# Mutations in an antibody Fv against a Chlamydia HPr protein

## The target and its site

The target was a Chlamydia protein of the HPr phosphocarrier family. The site covered one face of a β-sheet, an adjoining loop and part of a helix.

Target sequence: MEEDAKCTSCLEDIEPVDCYESSDEVKVTHAFIVQNASGIHVRPASTLVKLFEGQECEVIFTYEGKSVNARSVMSILMLGVPQGGEIFVHLKGKDALHVLQKLQDIFAQGFGEL

Starting Fv: VH: EVKLVESGGGLVQPGGSLRLSCATSGFTFDHYQMAWVRQPPGKALEWLAFIDTEVWDFTTDYSASVKGRFTISRDNSQSILYLQMNTLRAEDSATYYCARYSPRLGAFDYWGQGTLVTVSA VL: QVLMTQTPLSLPVSLGDQASISCRSSQSLLNLIGNNALEWYLQKPGQSPKLLIYKGSNRASGVPDRFSGSGSGTDFTLKISRVEAEDLGVYYCFQNVQPPYTFGGGTKLEIK

Modelled complex:
Amino acid sequence: MEEDAKCTSCLEDIEPVDCYESSDEVKVTHAFIVQNASGIHVRPASTLVKLFEGQECEVIFTYEGKSVNARSVMSILMLGVPQGGEIFVHLKGKDALHVLQKLQDIFAQGFGEL
Amino acid sequence: EVKLVESGGGLVQPGGSLRLSCATSGFTFDHYQMAWVRQPPGKALEWLAFIDTEVWDFTTDYSASVKGRFTISRDNSQSILYLQMNTLRAEDSATYYCARYSPRLGAFDYWGQGTLVTVSA
Amino acid sequence: QVLMTQTPLSLPVSLGDQASISCRSSQSLLNLIGNNALEWYLQKPGQSPKLLIYKGSNRASGVPDRFSGSGSGTDFTLKISRVEAEDLGVYYCFQNVQPPYTFGGGTKLEIK
């Protein structure tokens, strides 16, 4: 397999060969535990939507069998994710890795509500 | 409680076929990527196949040793993972494990107990 | 294909000894987000593999702190500070940076 070095820079969930031909189409899946006591209420949901502004990236949140477009505050709220909930995040696009890094930070900080 | 239970192993002749199942419970199966790993008696673990979720169109990957002969698939409505094994060879004799991939950890966090496949003339 | 080389193949120890197991990959295991996509699994006799270490150095839930993973890029080490009887079995490293995903050949930890 010739693509070893080229594919080491792709996330393990994404088809390695496609990383080079569609460099703008990075796909990634990650999951986060919600740490803040109130869970994903209006304030965290608004923070998330603002985080995605200007980013060229599809963002899908999945929780307990429901998947929503995470660019809508109402859609995020409808998931009803509580403290301790495990939320799955699917990102696709040019800014996917940048958005992932921002998400890692904000979830680790509990949306500033720790 | 997360559980993974393989079944469908047994004795089969070379050139034969066998379908393994991995019944899952205690988690939302649809969210998780899944894999098959085998271990011939007294030998090392070998990753065989990987299947993604519906979000990524159930895409699959295979090791060179089984590509074209084995097919990984899943039934999300029943929470079951499958491995269809065709054109079986003696070197396919092994214990076969299913494993759940955790994207939070980036690792296989739960494994089944395994099911034994013996390919013998 | 990423080749994973474990040494030693067999590691006889006395209980209470420190043990050290090496895993070397044929190419870097750093992924796009800067994590080492390297795991360690323990398979005790007659059991399924169990996750010990993920992302090179993070202990999985329930793994005692006498286990530690270290290394980066191509060279990784699993250390056990004081071997206990329940630590005996076969240790495998595994790369998940790119398919085909590959295990090391295993290291059997056993009593002298």
């Amino acid at each position: 397999m010739e693509e070893d070095a080229k594919c080491t820079s792709c996330l393990e969930d994404i088809e390695p060969v496609d990383c080079y031909e569609s460099s703008d189409e990075v796909k990634v899946t990650h999951a986060f535990i919600v740490q803040n006591a109130s869970g994903i209420h209006v304030r965290p949901a608004s923070t998330l939507v603002k985080l995605f502004e200007g980013q060229e990236c599809e963002v899908i949140f999945t929780y307990e069998g429901k998947s929503v477009n995470a660019r809508s505050v109402m859609s995020i709220l409808m998931l009803g994710v509580p403290q301790g909930g495990e939320i799955f995040v699917h990102l696709k696009g040019k800014d996917a890795l940048h958005v992932l890094q921002k998400l890692q930070d904000i979830f680790a900080q509990g949306f500033g509500e720790l | 409680e997360v559980k993974l239970v393989e079944s469908g192993g047994g004795l089969v002749q070379p050139g034969g076929s066998l379908r393994l199942s991995c019944a899952t419970s205690g988690f939302t199966f649809d969210h998780y990527q899944m894999a098959w790993v085998r271990q011939p008696p007294g030998k090392a673990l070998e990753w065989l196949a990987f299947i993604d979720t519906e979000v990524w169109d159930f895409t699959t990957d295979y090791s060179a040793s089984v590509k074209g002969r084995f097919t990984i698939s899943r039934d999300n409505s029943q929470s079951i993972l499958y491995l269809q094994m065709n054109t079986l060879r003696a070197e396919d004799s092994a214990t076969y494990y299913c494993a759940r991939y955790s994207p939070r950890l980036g690792a296989f966090d739960y494994w089944g107990q395994g099911t034994l496949v013996t390919v013998s003339a | 294909q990423v080749l994973m080389t474990q040494t030693p193949l067999s590691l006889p120890v006395s209980l209470g000894d420190q043990a050290s197991i090496s895993c070397r990959s044929s190419q870097s295991l750093l992924n796009l987000i800067g994590n080492n996509a390297l795991e360690w699994y323990l398979q005790k006799p007659g059991q399924s593999p169990k996750l010990l270490i993920y992302k090179g150095s993070n202990r999985a839930s329930g793994v005692p702190d006498r286990f530690s993973g270290s290394g980066s890029g191509t060279d990784f080490t699993l250390k056990i500070s004081r071997v206990e009887a329940e630590d005996l079995g076969v240790y495998y490293c595994f790369q998940n940076v790119q398919p085909p995903y590959t295990f090391g050949g295993g290291t059997k930890l056993e009593i002298k």

H: and L: mark the antibody's heavy and light chains, each numbered sequentially, and residues without a prefix belong to the target. All structures and binding effects were computed, not measured, and may be mistaken.

In the starting model, H:His31 and H:Tyr32 of CDR-H1 lay over Phe88. From CDR-H2, H:Val55 and H:Trp56 covered His90. In CDR-H3, H:Pro103 rested on the sheet and H:Arg104 paired with Glu86, while L:Leu32 and L:Ile33 of CDR-L1 met the helix. Each variant was compared with its parent, the best design up to that point.

## The CDR3 loops

What L:Y101S did to predicted binding was weaken it. Neither tyrosine nor serine at this CDR-L3 position kept a steady contact with the target, yet the Fv shifted. The ring may have supported neighbouring loops, which a small serine would do poorly.

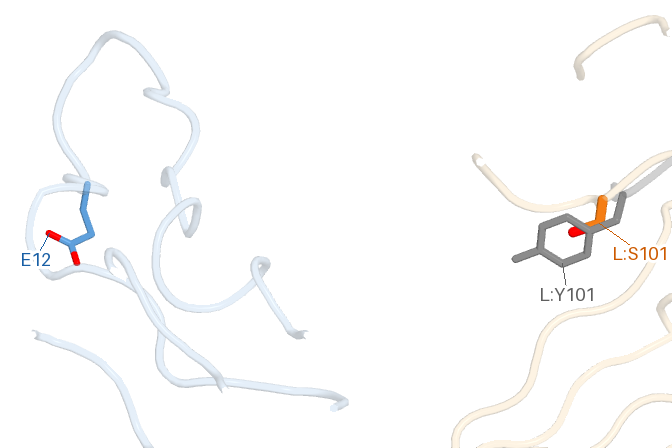
L:Y101S is shown with Glu12, with the old side chain in gray, the new one in orange and target residues in blue. Only one of the repeated predictions is pictured each time, with dashes for its possible hydrogen bonds; the text counts only contacts that most of the models share.

After H:Y101S + L:S28L, the predicted affinity was far lower. Neither H:Tyr101 in CDR-H3 nor L:Ser28 in CDR-L1 had engaged the target consistently, but the variant could not be placed reliably. The cause was probably indirect, and this pair alone could not assign it to either mutation.

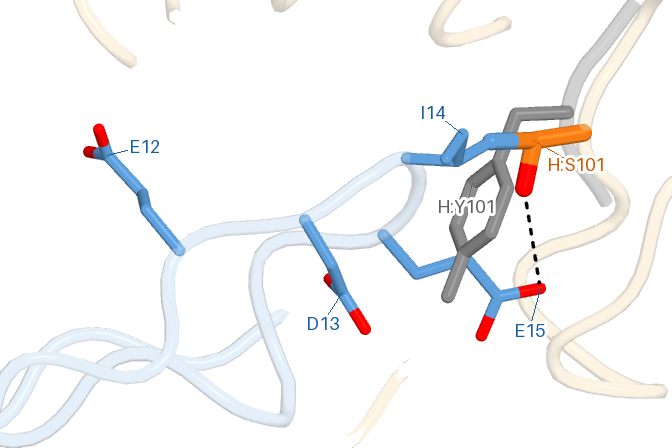
H:Y101S is shown with target residues Glu12, Asp13, Ile14 and Glu15.

With H:Y101S alone, predicted binding also deteriorated sharply relative to the parent. The position of the Fv was again uncertain, so this mutation was enough to account for the preceding loss. The tyrosine plausibly braced CDR-H3, holding H:Pro103 and H:Arg104 toward the sheet.

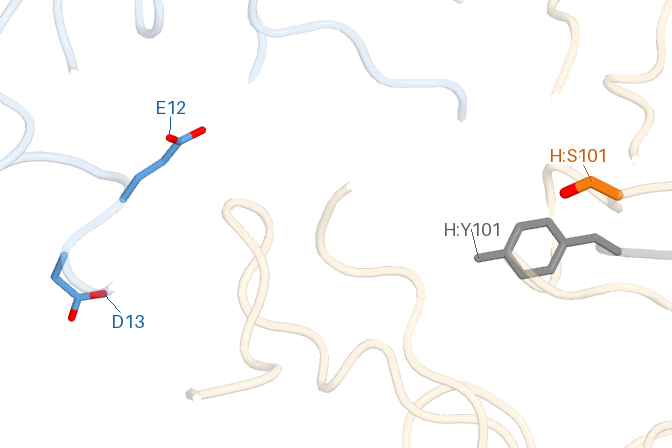
H:Y101S is shown with Glu12 and Asp13.

What H:G106A did to modelled binding was weaken it greatly. This CDR-H3 glycine had no lasting target contact, yet adding a methyl group left no dependable arrangement of the complex. The loop may have needed backbone angles that suit glycine, or lacked room for a side chain.

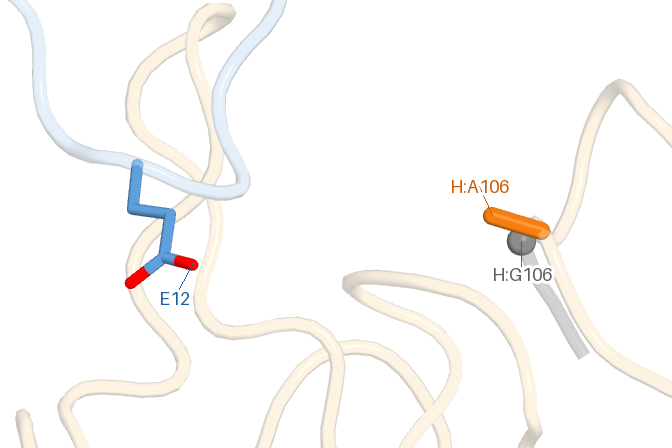
H:G106A is shown with Glu12.

## CDR-L1 and CDR-L3

After L:I33P + L:Y101L, the computed affinity was much lower. L:Ile33 had packed against Leu100 of the helix, whereas the variant found no well-defined binding position. Proline could have distorted CDR-L1, but the variant also lost the CDR-L3 tyrosine whose replacement had already proved costly, so the effects could not be separated.

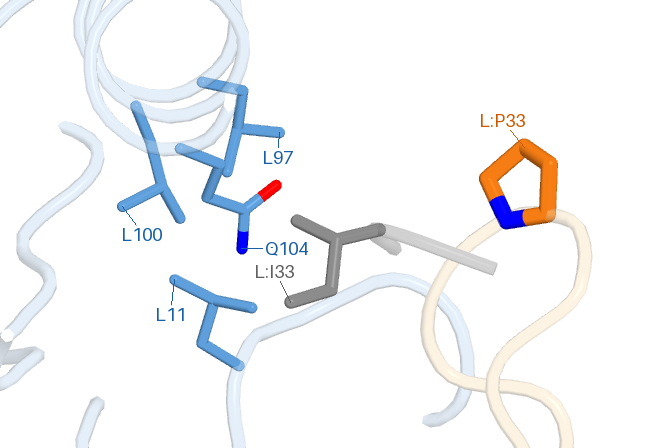
L:I33P is overlaid on the parent's pose, with Leu11, Leu97, Leu100 and Gln104.

With L:I33K + L:P99V, predicted binding improved, and this variant became the parent. The Fv shifted, and L:Lys33 kept the contact with Leu100, added packing on Val28, and hydrogen-bonded to His30 and the backbone of Thr29. Lysine seemed suited to this junction of helix and strand, since its hydrocarbon stem can lie on nonpolar residues while its amine reaches polar groups. Position L:99 in CDR-L3 made no steady contact as proline or valine, though an indirect contribution remained possible.

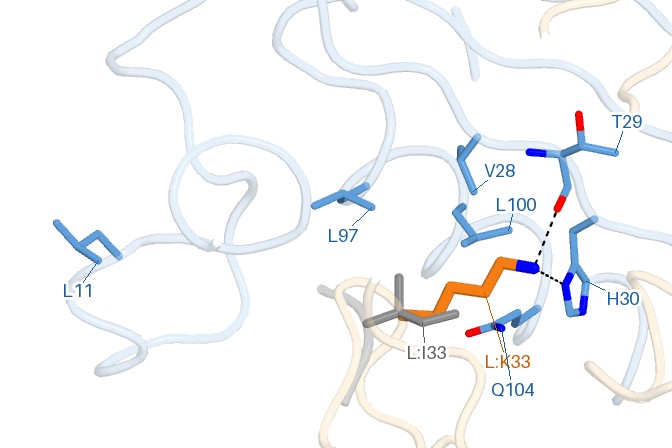
L:I33K is shown with Val28, Thr29, His30, Leu97 and Leu100.

## The loops over the sheet and helix

What H:H31W + H:P103N did to predicted binding was weaken it severely. H:His31 had packed on Thr62, Tyr63, Glu64 and Phe88 and hydrogen-bonded to the Gly65 backbone. H:Pro103 had lain against Thr29, His30 and Phe88, with a backbone hydrogen bond to His30. The variant had no trustworthy placement. Tryptophan may have been too bulky, asparagine too flexible and polar, or both.

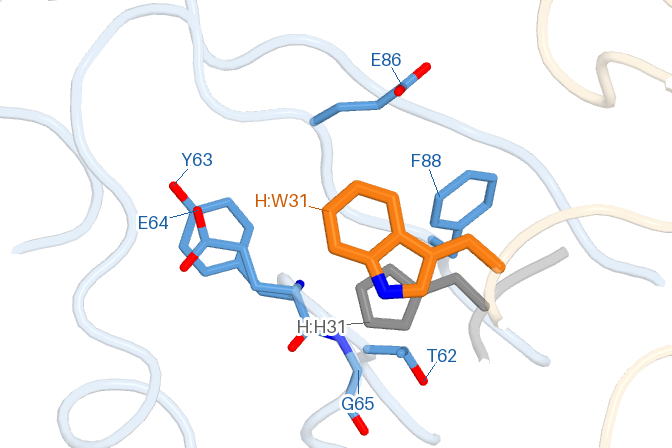
H:H31W is shown with Thr62, Tyr63, Glu64, Gly65 and Phe88.

After H:R104F + L:L32H, the expected affinity was far lower. H:Arg104 had packed along Ala31, Phe32 and Ile33 and formed a salt bridge with Glu86, while L:Leu32 had touched Leu97. The model no longer settled on a binding position. Phenylalanine cannot form the salt bridge, and histidine is a more polar partner for a leucine, so either could have contributed.

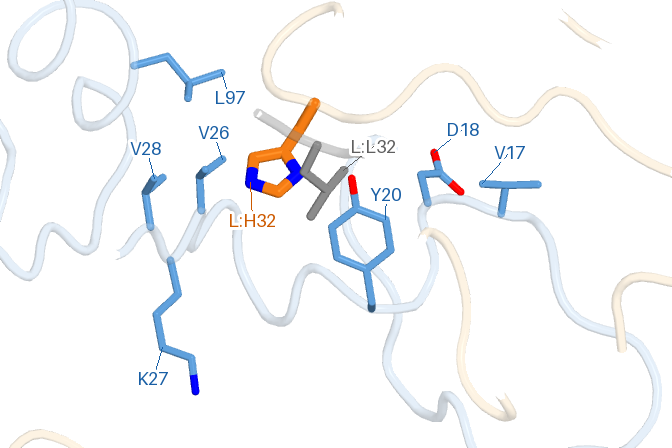
L:L32H is shown with Val26, Lys27, Val28 and Leu97.

With H:T28N + H:W56P, modelled binding deteriorated greatly. H:Trp56 had spread over Lys27, His90, Leu91 and Lys92 and hydrogen-bonded to Thr29, whereas proline reached only Lys27. At H:28 in CDR-H1, threonine had grazed Glu64 and Gly65, and asparagine grazed only Glu64.

As the Fv shifted, H:Val55 gained packing on Ile60 and a backbone hydrogen bond to His90, H:Asp57 formed a salt bridge with Lys27, and L:Lys33 lost Val28. The new contacts apparently could not replace the broad indole ring, although its removal was not tested alone.

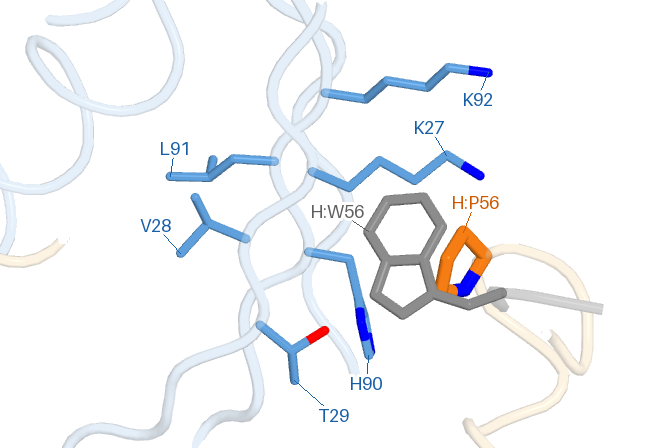
H:W56P is shown with Lys27, Thr29, His90, Leu91 and Lys92.

What H:Y32E + L:P100T did to computed binding was weaken it drastically. H:Tyr32 had hydrogen-bonded to Glu86 and packed on Phe88, while L:Pro100 in CDR-L3 had no steady target contact. The variant's placement was unreliable. Glutamate removed the ring and would have put a negative charge beside Glu86, though losing the proline might also have loosened CDR-L3.

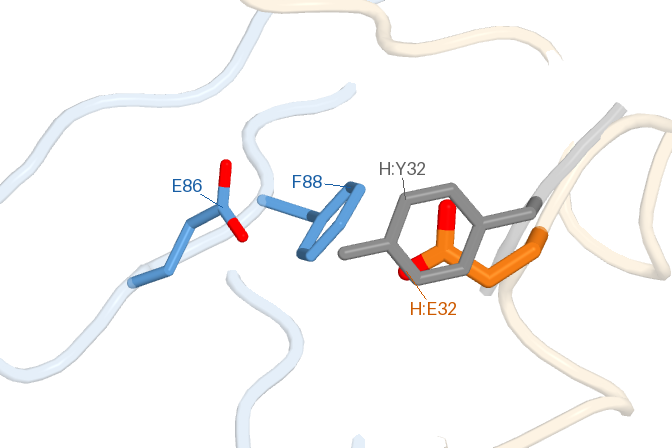
H:Y32E is overlaid on the parent's pose, with Glu86 and Phe88.

After H:H31D + L:K33L, the predicted affinity was about the same, and the parent was retained. H:Asp31 gave up the packing on Thr62, Tyr63 and Glu64 but still touched Phe88, and it hydrogen-bonded to the backbone of both Glu64 and Gly65. L:Leu33 kept Val28 and Leu100 but lost the lysine's hydrogen bonds. The Fv shifted, and H:Thr28 came to rest on Glu64. Either both mutations were tolerated or a gain offset a loss, so the lysine's polar contacts did not appear indispensable.

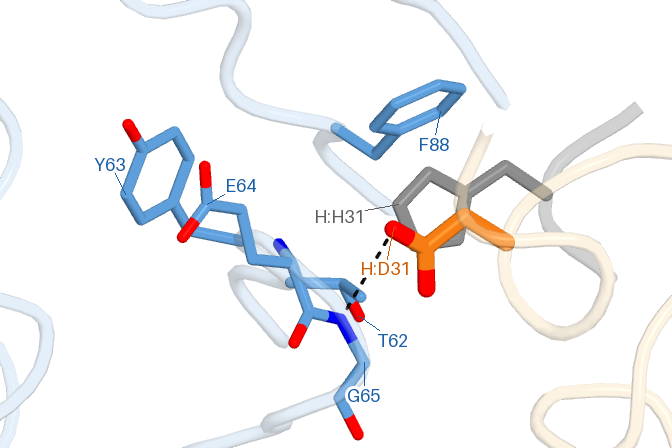
H:H31D is shown with Thr62, Tyr63, Glu64, Gly65 and Phe88.

With H:Y32L, predicted binding fell far below the parent's, and the complex could not be modelled with confidence. Leucine introduced no charge, so repulsion from Glu86 was not needed for a loss here. The hydroxyl that bonded to Glu86, the ring against Phe88, or both seemed to matter.

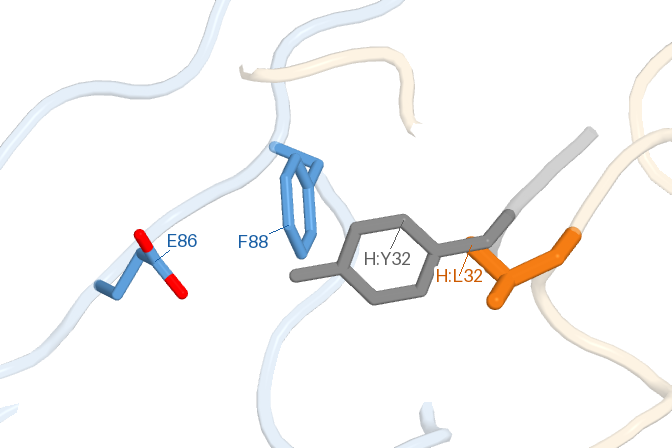
H:Y32L is shown with Glu86 and Phe88.

What H:W56Y + H:P103M did to expected binding was weaken it greatly. The variant lacked a credible position on the sheet, where the tryptophan and proline had both packed against Thr29 or bonded to it. Tyrosine is aromatic but smaller than tryptophan, and methionine is nonpolar but does not constrain the backbone. Keeping the general chemical class was not enough for at least one of them.

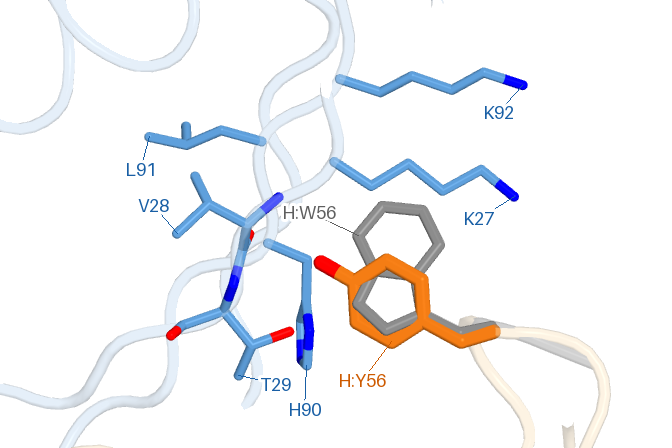
H:W56Y is overlaid on the parent's pose, with Lys27, Thr29, His90, Leu91 and Lys92.

## CDR-H3 and the rim of the site

After H:F108Y + L:L32I, the predicted affinity was higher, and both mutations were carried forward. L:Ile32 packed on Leu97 as leucine had, and H:108 in CDR-H3 made no steady target contact with either ring. The Fv shifted and H:Trp56 lost its contact with Leu91. The contacts did not explain the gain, and neither mutation could be credited alone.

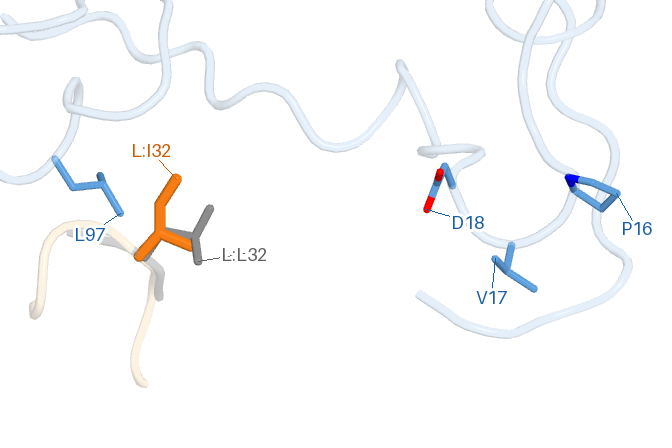
L:L32I is shown with Pro16, Val17, Asp18 and Leu97.

With H:T28Y, predicted binding improved, giving a new parent. Threonine had only brushed Glu64 and Gly65, whereas tyrosine packed against Glu64. The larger side chain probably bridged a gap at the rim, where a ring can cover the hydrocarbon part of a glutamate and leave its charge exposed to water.

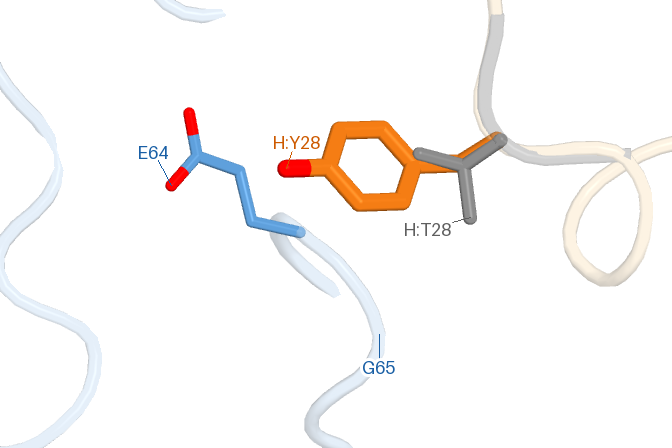
H:T28Y is shown with Glu64 and Gly65.

What H:Y32V did to modelled binding was weaken it sharply. The Fv again had no reliable position. Valine is short and lacks both the hydroxyl for Glu86 and the ring for Phe88. Together with the leucine and glutamate variants, this suggested that the position needed tyrosine's combination of reach, flat surface and hydrogen bonding.

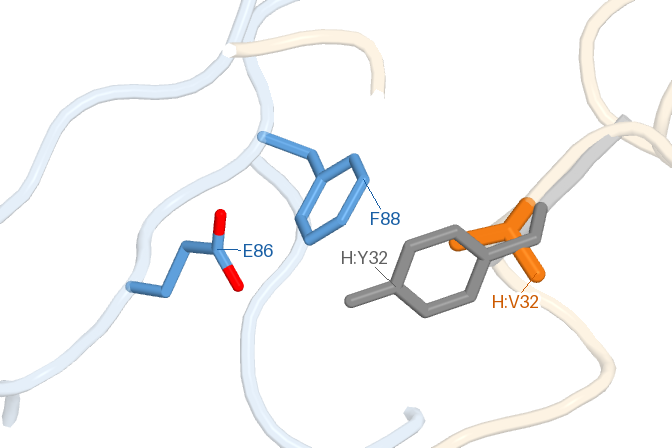
H:Y32V is overlaid on the parent's pose, with Glu86 and Phe88.

After H:P103Q, the computed affinity was far lower. The Fv shifted, but glutamine kept the proline's packing on Thr29, His30 and Phe88 and its backbone hydrogen bond to His30, so the contacts did not explain the loss. Proline may have held CDR-H3 in its binding shape, which would also fit the paired variants carrying asparagine or methionine here.

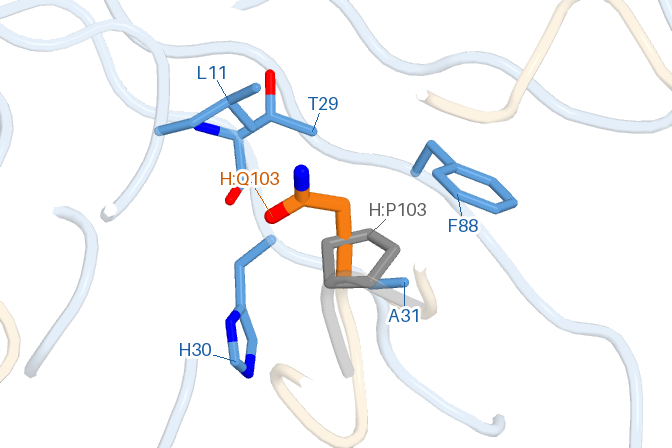
H:P103Q is shown with Thr29, His30, Ala31 and Phe88, with the parent overlaid on the variant's pose.

## The interface as a whole

The best design carried H:T28Y + H:F108Y + L:L32I + L:I33K + L:P99V. It was predicted to bind far better than the starting Fv, and its interface was modelled with confidence.

Final Fv: VH: EVKLVESGGGLVQPGGSLRLSCATSGFYFDHYQMAWVRQPPGKALEWLAFIDTEVWDFTTDYSASVKGRFTISRDNSQSILYLQMNTLRAEDSATYYCARYSPRLGAYDYWGQGTLVTVSA VL: QVLMTQTPLSLPVSLGDQASISCRSSQSLLNIKGNNALEWYLQKPGQSPKLLIYKGSNRASGVPDRFSGSGSGTDFTLKISRVEAEDLGVYYCFQNVQVPYTFGGGTKLEIK

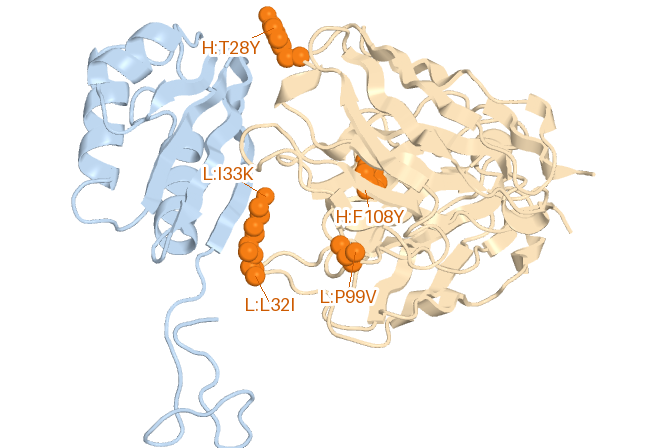
The final complex is shown with the target in pale blue, the Fv in pale orange and the side chains that differ from the start as orange spheres.

At the centre of the sheet, the predictions favored tyrosine at H:32 to meet Glu86 and Phe88, and proline at H:103 against Thr29, His30 and Phe88. Tryptophan at H:56, beside H:Val55 on His90, and arginine at H:104, paired with Glu86, also appeared worth keeping, though they were replaced only in double mutants.

At the rim, the predictions favored tyrosine at H:28 against Glu64 and a side chain at H:31 that could hydrogen-bond to the loop backbone, as histidine and aspartate did. On the helix side, they favored an aliphatic residue at L:32 against Leu97, and lysine at L:33 to span Val28 and Leu100, with leucine tolerated alongside H:Asp31.

They argued against aliphatic or acidic replacements for H:Tyr32, flexible substitutes for H:Pro103, shrinking H:Tyr101 or L:Tyr101, and enlarging H:Gly106. Those last positions made no steady contact with the target, but probably shaped the loops that did.